# Design review: a minibinder against a Chloroflexota HicB antitoxin

The target is a HicB family antitoxin of a type II toxin-antitoxin system from Chloroflexota, and the binder is a helical minibinder of 64 residues.

Target sequence: MELEDYLAVPYVLAFETVQLPDGRWVRRAEYPELPGCYADAESAVEALDRLEVEQVRYLQERLARGEPIPVPRPPLPGRALGAQRLAFARWLVKEGKLSEQLAES

Starting design: QLRIILDFFDFVLRSGKLPETEEEVEELWEKFRREVDYPEEELERAREESVSLVFGFMEEQRSQ

Computed backbone of the complex, before any changes:
Amino acid sequence: MELEDYLAVPYVLAFETVQLPDGRWVRRAEYPELPGCYADAESAVEALDRLEVEQVRYLQERLARGEPIPVPRPPLPGRALGAQRLAFARWLVKEGKLSEQLAES
Amino acid sequence: QLRIILDFFDFVLRSGKLPETEEEVEELWEKFRREVDYPEEELERAREESVSLVFGFMEEQRSQ
């Protein structure tokens, strides 16, 4: 599988609220099935935007190092469908549908 | 419910044909329901919201 194939895998998307060491609270968007693949920001929308960039960096780095990448489900059938998936999640946040989606809260 | 909503959207994307009406979204929901492992109670609770949000997103995309 190549980078584009991994980017089309529908990894589980999760949100949480995290307290930084300096005491500030931030929103975290993450792919739990990709350990260490997350991004933090002051808003969930910004965290999603940063996660999109972080996912590419994360996958490129593991591919370059020959490290294993989980594939829990088959990739979506091509064409930038992963981008549409993130656009939907962003739209849900803007519509207020993601307020209380933290698994532990 | 978020996971079900996102999984349903992934299912819609896999269909390769974007629905244009709420009836088409409901049709896809019935196919999705048969293919996933979620408990029936969770699917029933998520049904109306999942259909509405996916259809609403599709309408929003068209208006742009």
């Amino acid at each position: 599988m190549e980078l584009e194939d991994y980017l089309a895998v529908p990894y589980v998307l999760a949100f949480e609220t995290v307290q930084l060491p300096d005491g500030r609270w931030v929103r975290r968007a993450e792919y739990p099935e990709l350990p260490g693949c997350y991004a933090d920001a002051e808003s969930a929308v910004e965290a999603l935007d940063r996660l999109e960039v972080e996912q590419v960096r994360y996958l490129q780095e593991r591919l370059a190092r020959g490290e294993p990448i989980p594939v829990p489900r088959p990739p979506l059938p091509g064409r930038a469908l992963g981008a549409q998936r993130l656009a939907f999640a962003r739209w849900l946040v803007k519509e207020g549908k993601l307020s209380e989606q933290l698994a532990e809260s | 419910q978020l996971r079900i909503i996102l999984d349903f959207f992934d299912f819609v994307l896999r269909s390769g044909k974007l629905p244009e009406t709420e009836e088409e979204v409901e049709e896809l929901w019935e196919k999705f329901r048969r293919e996933v492992d979620y408990p029936e109670e969770e699917l029933e609770r998520a049904r109306e919201e999942s259909v509405s949000l996916v259809f609403g997103f599709m309408e929003e995309q068209r208006s742009q």

The site combines a helical stretch of the target, carrying Q84, R85, F88, W91 and L92, with the preceding loop at P74 to P77. Binder helix 1 reaches from target F88 across R85 to that loop, while binder helix 3 lies against target F88, W91 and L92.

All structures and effects on binding described here are computed by a predictive model rather than measured. Each step makes substitutions in the parent, meaning the best design so far, and is judged against it.

## Step 1: L6M

Binder L6, in helix 1, rests against target F88. L6M is likely a large improvement and is carried forward.

M6 keeps that contact and also reaches target R85 and A89. Elsewhere, binder L2 meets target F15, and binder E60 hydrogen-bonds to target W91. The longer, unbranched methionine probably follows this surface better than leucine does.

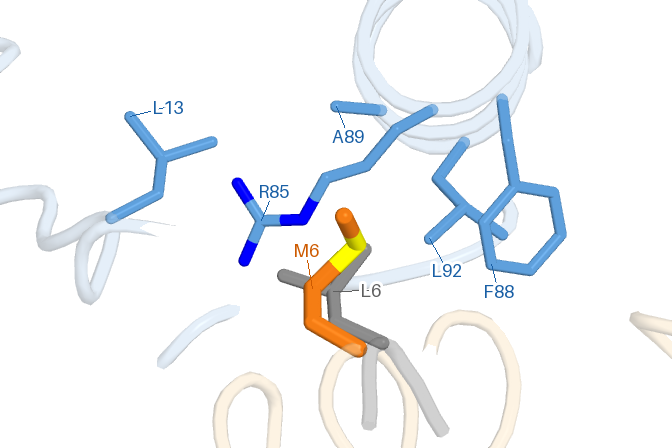
L6M beside target R85, F88 and A89, with the old side chain in gray, the new one in orange and target residues in blue. The close-ups each come from a single predicted structure, whose polar contacts are dashed; only those that persist from model to model count as bonds in the text.

## Step 2: R14N and L53F

Binder R14, in helix 1, hydrogen-bonds to the backbone of target P74 and P75 and leans on L76. Binder L53, in helix 3, contacts target W91, L92 and K97. When R14N and L53F are modeled, the complex is strongly destabilized, so the parent stays.

N14 only grazes target L76 and P77, apparently too short to bond to the loop. F53 trades target W91 for F88. Either the lost bonds or the added bulk could be responsible.

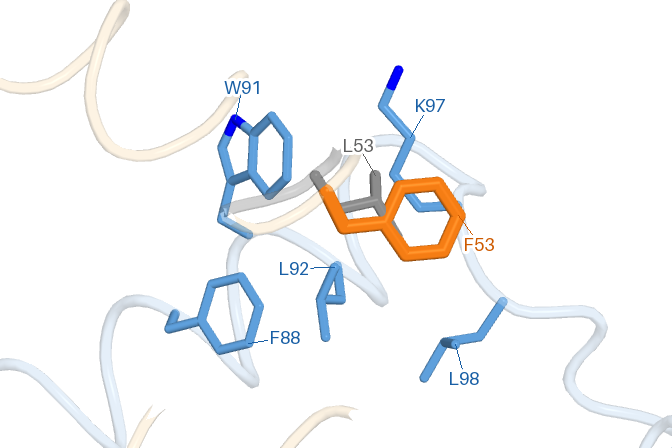
L53F among target F88, W91, L92 and K97.

## Step 3: P39S and E60W

Binder P39 lies in a loop with no lasting target contact, while E60, in helix 3, hydrogen-bonds to target W91. Following P39S and E60W, the complex shows improved predicted binding, and both are kept.

W60 packs against target W91, and binder Q61 gains a hydrogen bond to target Q84. S39 stays off the interface. Contact between the two tryptophans is a plausible explanation, though an effect of the loop change cannot be excluded.

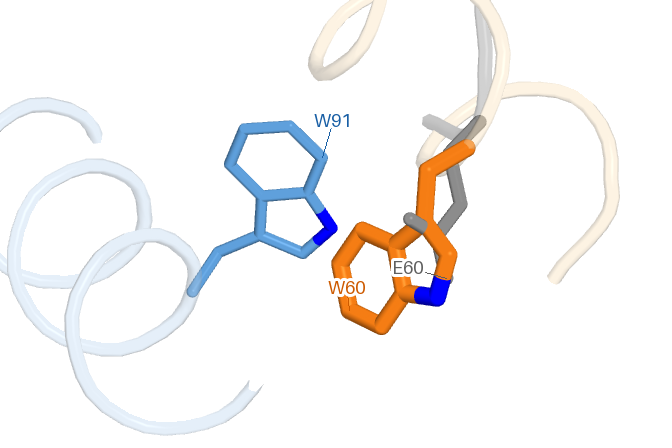
E60W next to target W91.

## Step 4: Q1Y and F9E

Binder Q1, at the N-terminus, brushes target Q101 and E104, and F9, in helix 1, lies against target Q84, R85 and F88. Q1Y with F9E is likely a large setback, and the pair is dropped.

The binder can no longer be placed with confidence, so there are no new contacts to interpret. Replacing a well-packed ring with a carboxylate is probably costly, even near target R85, but Q1Y may contribute.

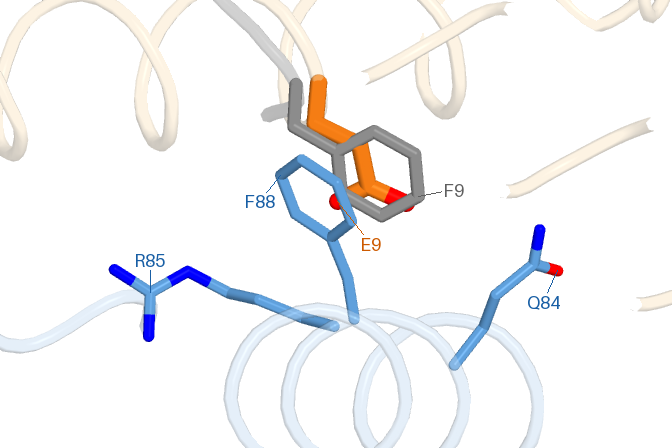
F9E with target Q84, R85 and F88.

## Step 5: M6Q and L13Y

In binder helix 1, M6 touches target R85, F88 and A89, and L13 touches target L76, L81, Q84 and R85. When M6Q and L13Y are modeled, the complex is much less stable, and neither is kept.

Q6 hydrogen-bonds to target R85 and meets the target's own L13, but leaves F88 and A89. Y13 retains only target L81 and Q84, and binder R14 loses its hold on the target loop. The new hydrogen bond seems a poor exchange for these losses.

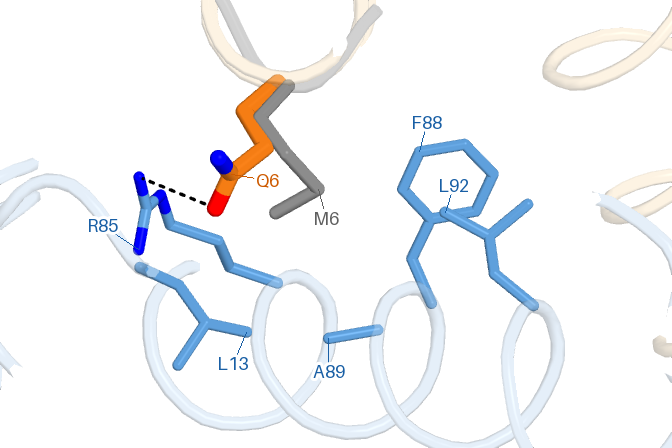
M6Q near target L13, R85, F88 and A89.

## Step 6: I5M and L13Y

Binder I5, in helix 1, sits against target F88, while binder L13 spans target L76 in the loop and L81, Q84 and R85 beyond it. Following I5M and L13Y, predicted binding is severely impaired, and the parent stands.

M5 adds a contact with target L92. Y13 again gives up target L76 and R85, and binder R14 again loses its backbone hydrogen bonds. The repetition suggests that a bulky tyrosine at position 13 pushes its neighbor off the loop.

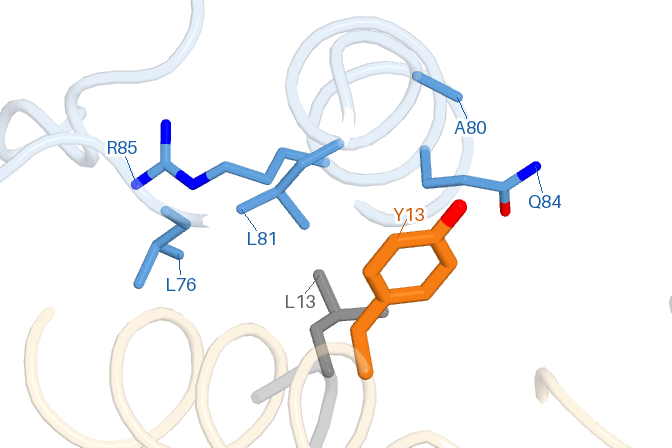
L13Y among target L76, L81, Q84 and R85.

## Step 7: F9Y and L53A

Binder F9 contacts target Q84, R85 and F88, and binder L53 contacts target W91, L92 and K97. F9Y with L53A is likely an improvement, and this design becomes the parent.

Y9 preserves the ring's packing and adds a hydrogen bond to target Q84. A53 leaves the leucine's partners and touches target F88. The hydroxyl may supply the gain, or the smaller alanine may let helix 3 settle closer; this step cannot separate them.

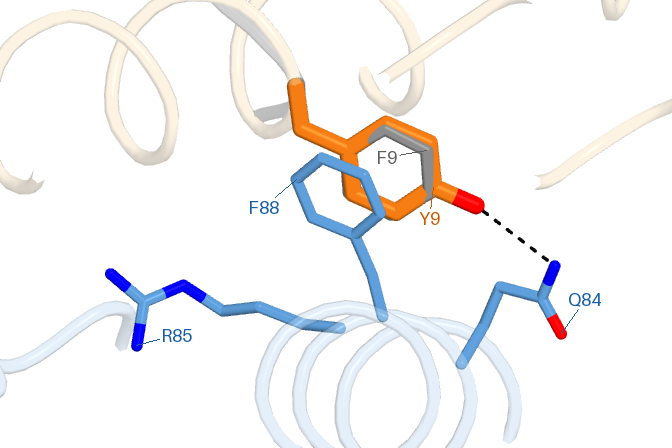
F9Y against target Q84, R85 and F88.

## Step 8: R14Y and W60E

Binder R14 holds the target loop at P74, P75 and L76, and binder W60 rests on target W91. When R14Y and W60E are modeled, the complex is markedly destabilized, and both are discarded.

Y14 packs against target P10, P74 and L76, keeping the backbone bond to P74 but not to P75. Binder D10 also reaches target P10. E60 hardly meets target W91, and binder Q61 loses its bond to target Q84. A loosened end of helix 3 may explain part of the loss.

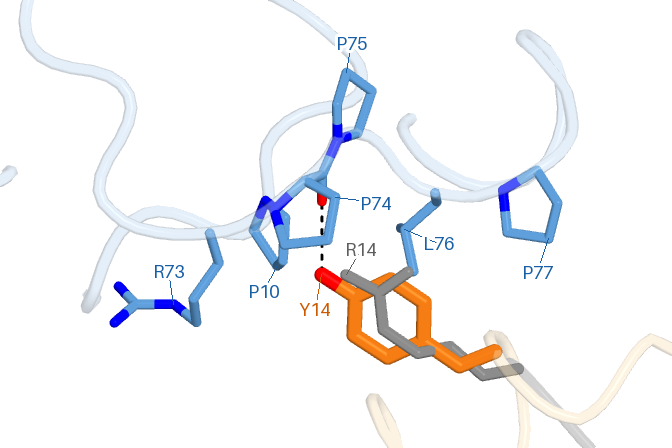
R14Y beside target P10, P74, P75 and L76.

## Step 9: E49D and W60F

In binder helix 3, E49 skims target K97 and Q101, and W60 lies against target W91. Following E49D and W60F, predicted binding is essentially unchanged, so the parent is retained.

D49 makes no stable contact, and binder V54 loses its contact with target F88. F60 still packs against target W91, suggesting that a smaller aromatic ring can serve here.

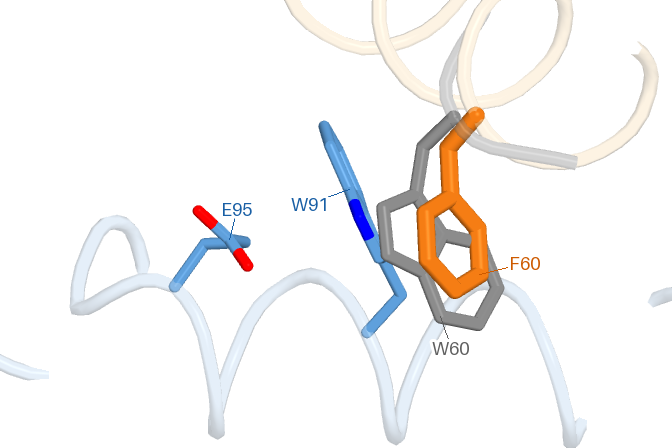
W60F near target W91 and E95.

## Step 10: Y9T and V54I

Binder Y9 bonds to target Q84 and covers Q84, R85 and F88, while binder V54 touches target F88 from helix 3. Y9T with V54I is likely a major setback and is not adopted.

Both new residues contact only target F88, and binder D10 picks up target P10. Threonine is probably too short to replace the ring, and both new side chains are beta-branched, a shape that helices tend to disfavor, although valine already has it.

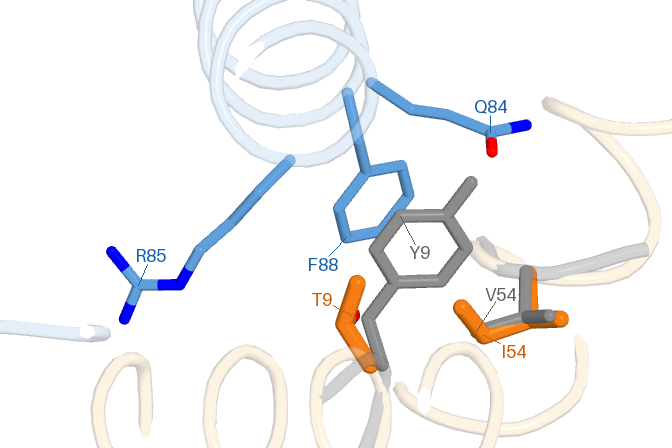
Y9T and V54I with target Q84, R85 and F88.

## Step 11: W60E

Binder W60 has one target partner, W91. When W60E is modeled alone, the complex is destabilized, and tryptophan stays.

E60 makes only glancing contact with target W91, which supports the value of aromatic packing here. The loss is smaller than in step 8, so R14Y seems to add a cost in that pairing.

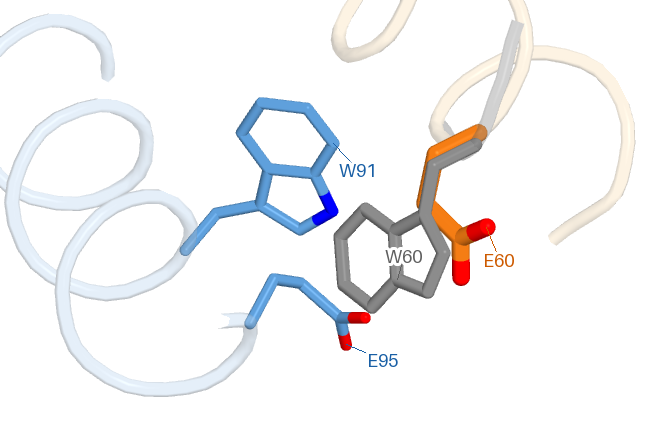
W60E near target W91 and E95.

## Step 12: L2E

Binder L2, at the start of helix 1, touches target F15 and L102. Following L2E, the complex shows about the same predicted binding, and the parent remains.

E2 lies against target L98 instead. The leucine's contacts appear dispensable, perhaps because a charge at the helix tip can stay exposed to water.

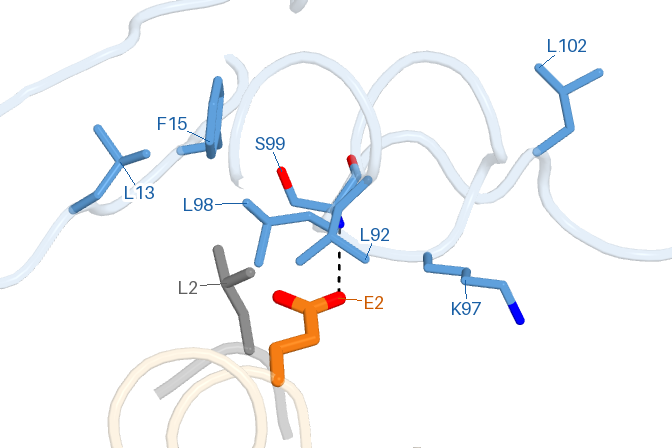
L2E among target F15, L98 and L102.

## Step 13: I5M

Binder I5 packs against target F88. On its own, I5M is likely a setback, and it is left out.

M5 keeps target F88 and adds L92, so the contacts do not explain the loss. The more rigid isoleucine may simply fit better. The steeper drop in step 6 suggests that L13Y carries its own penalty.

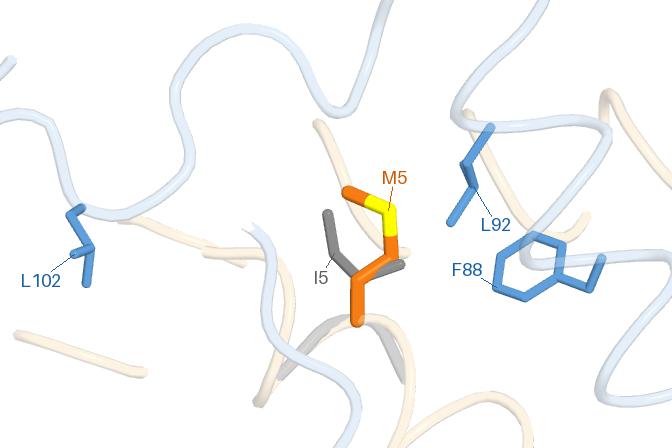
I5M beside target F88, L92 and L102.

## Step 14: R14K and W60A

Binder R14 bonds to the backbone of target P74 and P75 and touches L76, while binder W60 covers target W91. When R14K and W60A are modeled, the complex is greatly destabilized, and neither is retained.

K14 keeps target L76 but makes neither hydrogen bond, so positive charge alone does not reproduce arginine's contacts. A60 scarcely reaches target W91. Both losses probably count.

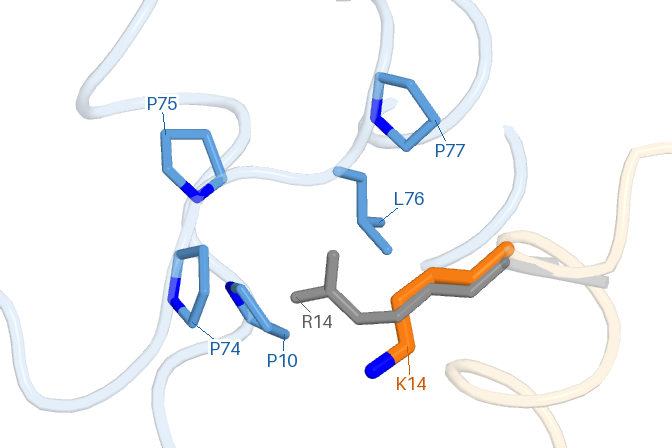
R14K at target P74, P75 and L76.

## Step 15: Y9L and E49K

Binder Y9 engages target Q84, R85 and F88, whereas binder E49 only brushes target K97 and Q101. Following Y9L and E49K, predicted binding is far weaker, and the parent is unchanged.

L9 retains target R85 and F88 but loses both packing and bonding with Q84, which binder F57 and Q61 now press against. K49 has no persistent contact. Hydrophobicity alone seems insufficient at position 9, although the charge reversal near target K97 could also hurt.

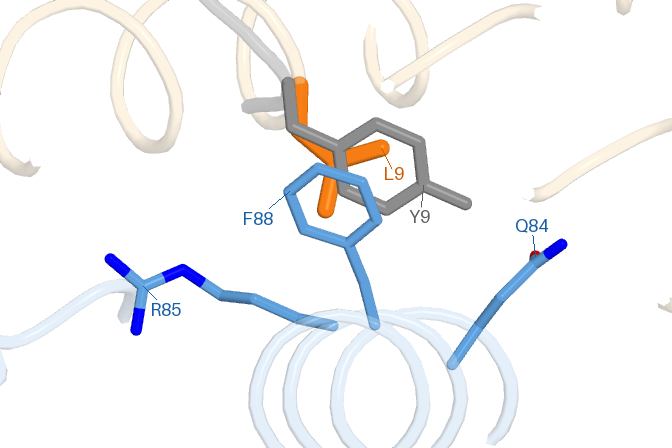
Y9L against target Q84, R85 and F88.

## Step 16: F57Q and Q61L

In binder helix 3, F57 nestles among target A87, F88 and W91, and Q61 hydrogen-bonds to target Q84. F57Q with Q61L is likely a large setback and is set aside.

Q57 still touches target F88 and W91 but loses A87, and L61 falls out of contact. The pair puts a polar group on a nonpolar patch and removes a hydrogen bond, either of which may account for the result.

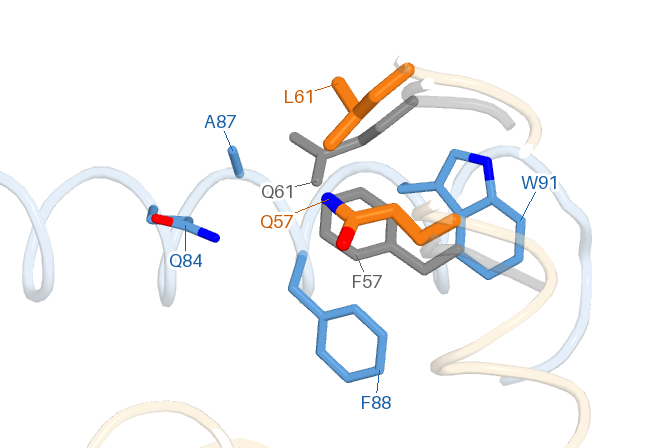
F57Q and Q61L with target Q84, A87, F88 and W91.

## Step 17: R3D and R14Y

In binder helix 1, R3 rests on target V12, and R14 holds target P74, P75 and L76. When R3D and R14Y are modeled, the complex is largely unaffected, and the parent is kept.

D3 has no lasting contact. Y14 again packs against target P10, P74 and L76 and bonds to the P74 backbone. Its wider packing may offset the lost bond to target P75. The contrast with step 8 could reflect the presence of binder W60 or compensation by R3D.

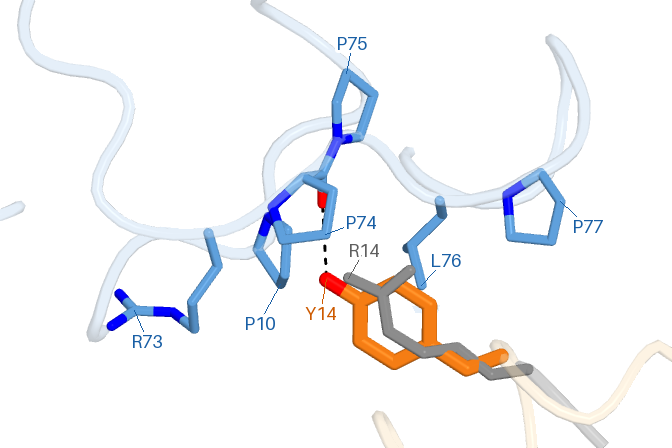
R14Y with target P10, P74, P75 and L76.

## The final design and what the target favors

The best design comes from step 7 and carries L6M, F9Y, P39S, L53A and E60W. It is predicted to bind far better than the starting design, with a confidently modeled interface.

Final design: QLRIIMDFYDFVLRSGKLPETEEEVEELWEKFRREVDYSEEELERAREESVSAVFGFMEWQRSQ

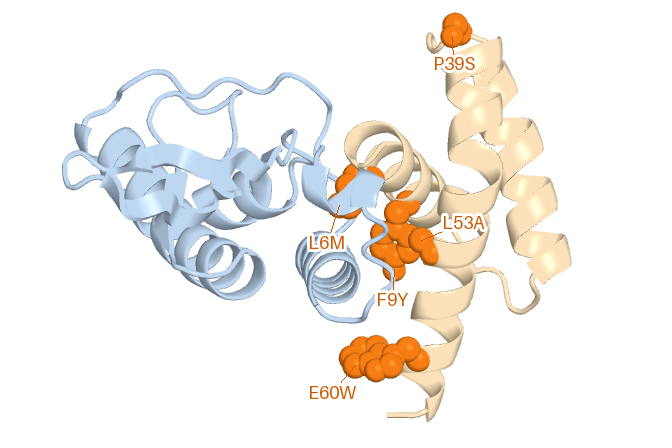
The final complex, with the target in pale blue, the binder in pale orange and side chains that differ from the start as orange spheres.

The predictions favor a binder that surrounds target F88 with nonpolar packing, here from I5, M6, Y9, A53, V54 and F57. Methionine is preferred to leucine at position 6, and isoleucine to methionine at position 5. Target W91 favors an aromatic partner at binder position 60, where tryptophan or probably phenylalanine serves and glutamate does worse.

Evidence for the other key positions comes from paired substitutions and is less certain. It favors rings at binder positions 9 and 57, with Y9 and Q61 hydrogen-bonding to target Q84. It also favors leucine at position 13, beside a residue 14 that can bond to the target loop's backbone: arginine, or in some contexts tyrosine. Binder D10 forms a salt bridge with target R85, but its importance is untested.

Binder positions 2, 3 and 49 appear to tolerate the acidic residues tried there. The predictions disfavor designs that lose the ring at 9, 57 or 60, put glutamine at 6 or tyrosine at 13, or leave the target loop unbonded with asparagine or lysine at 14.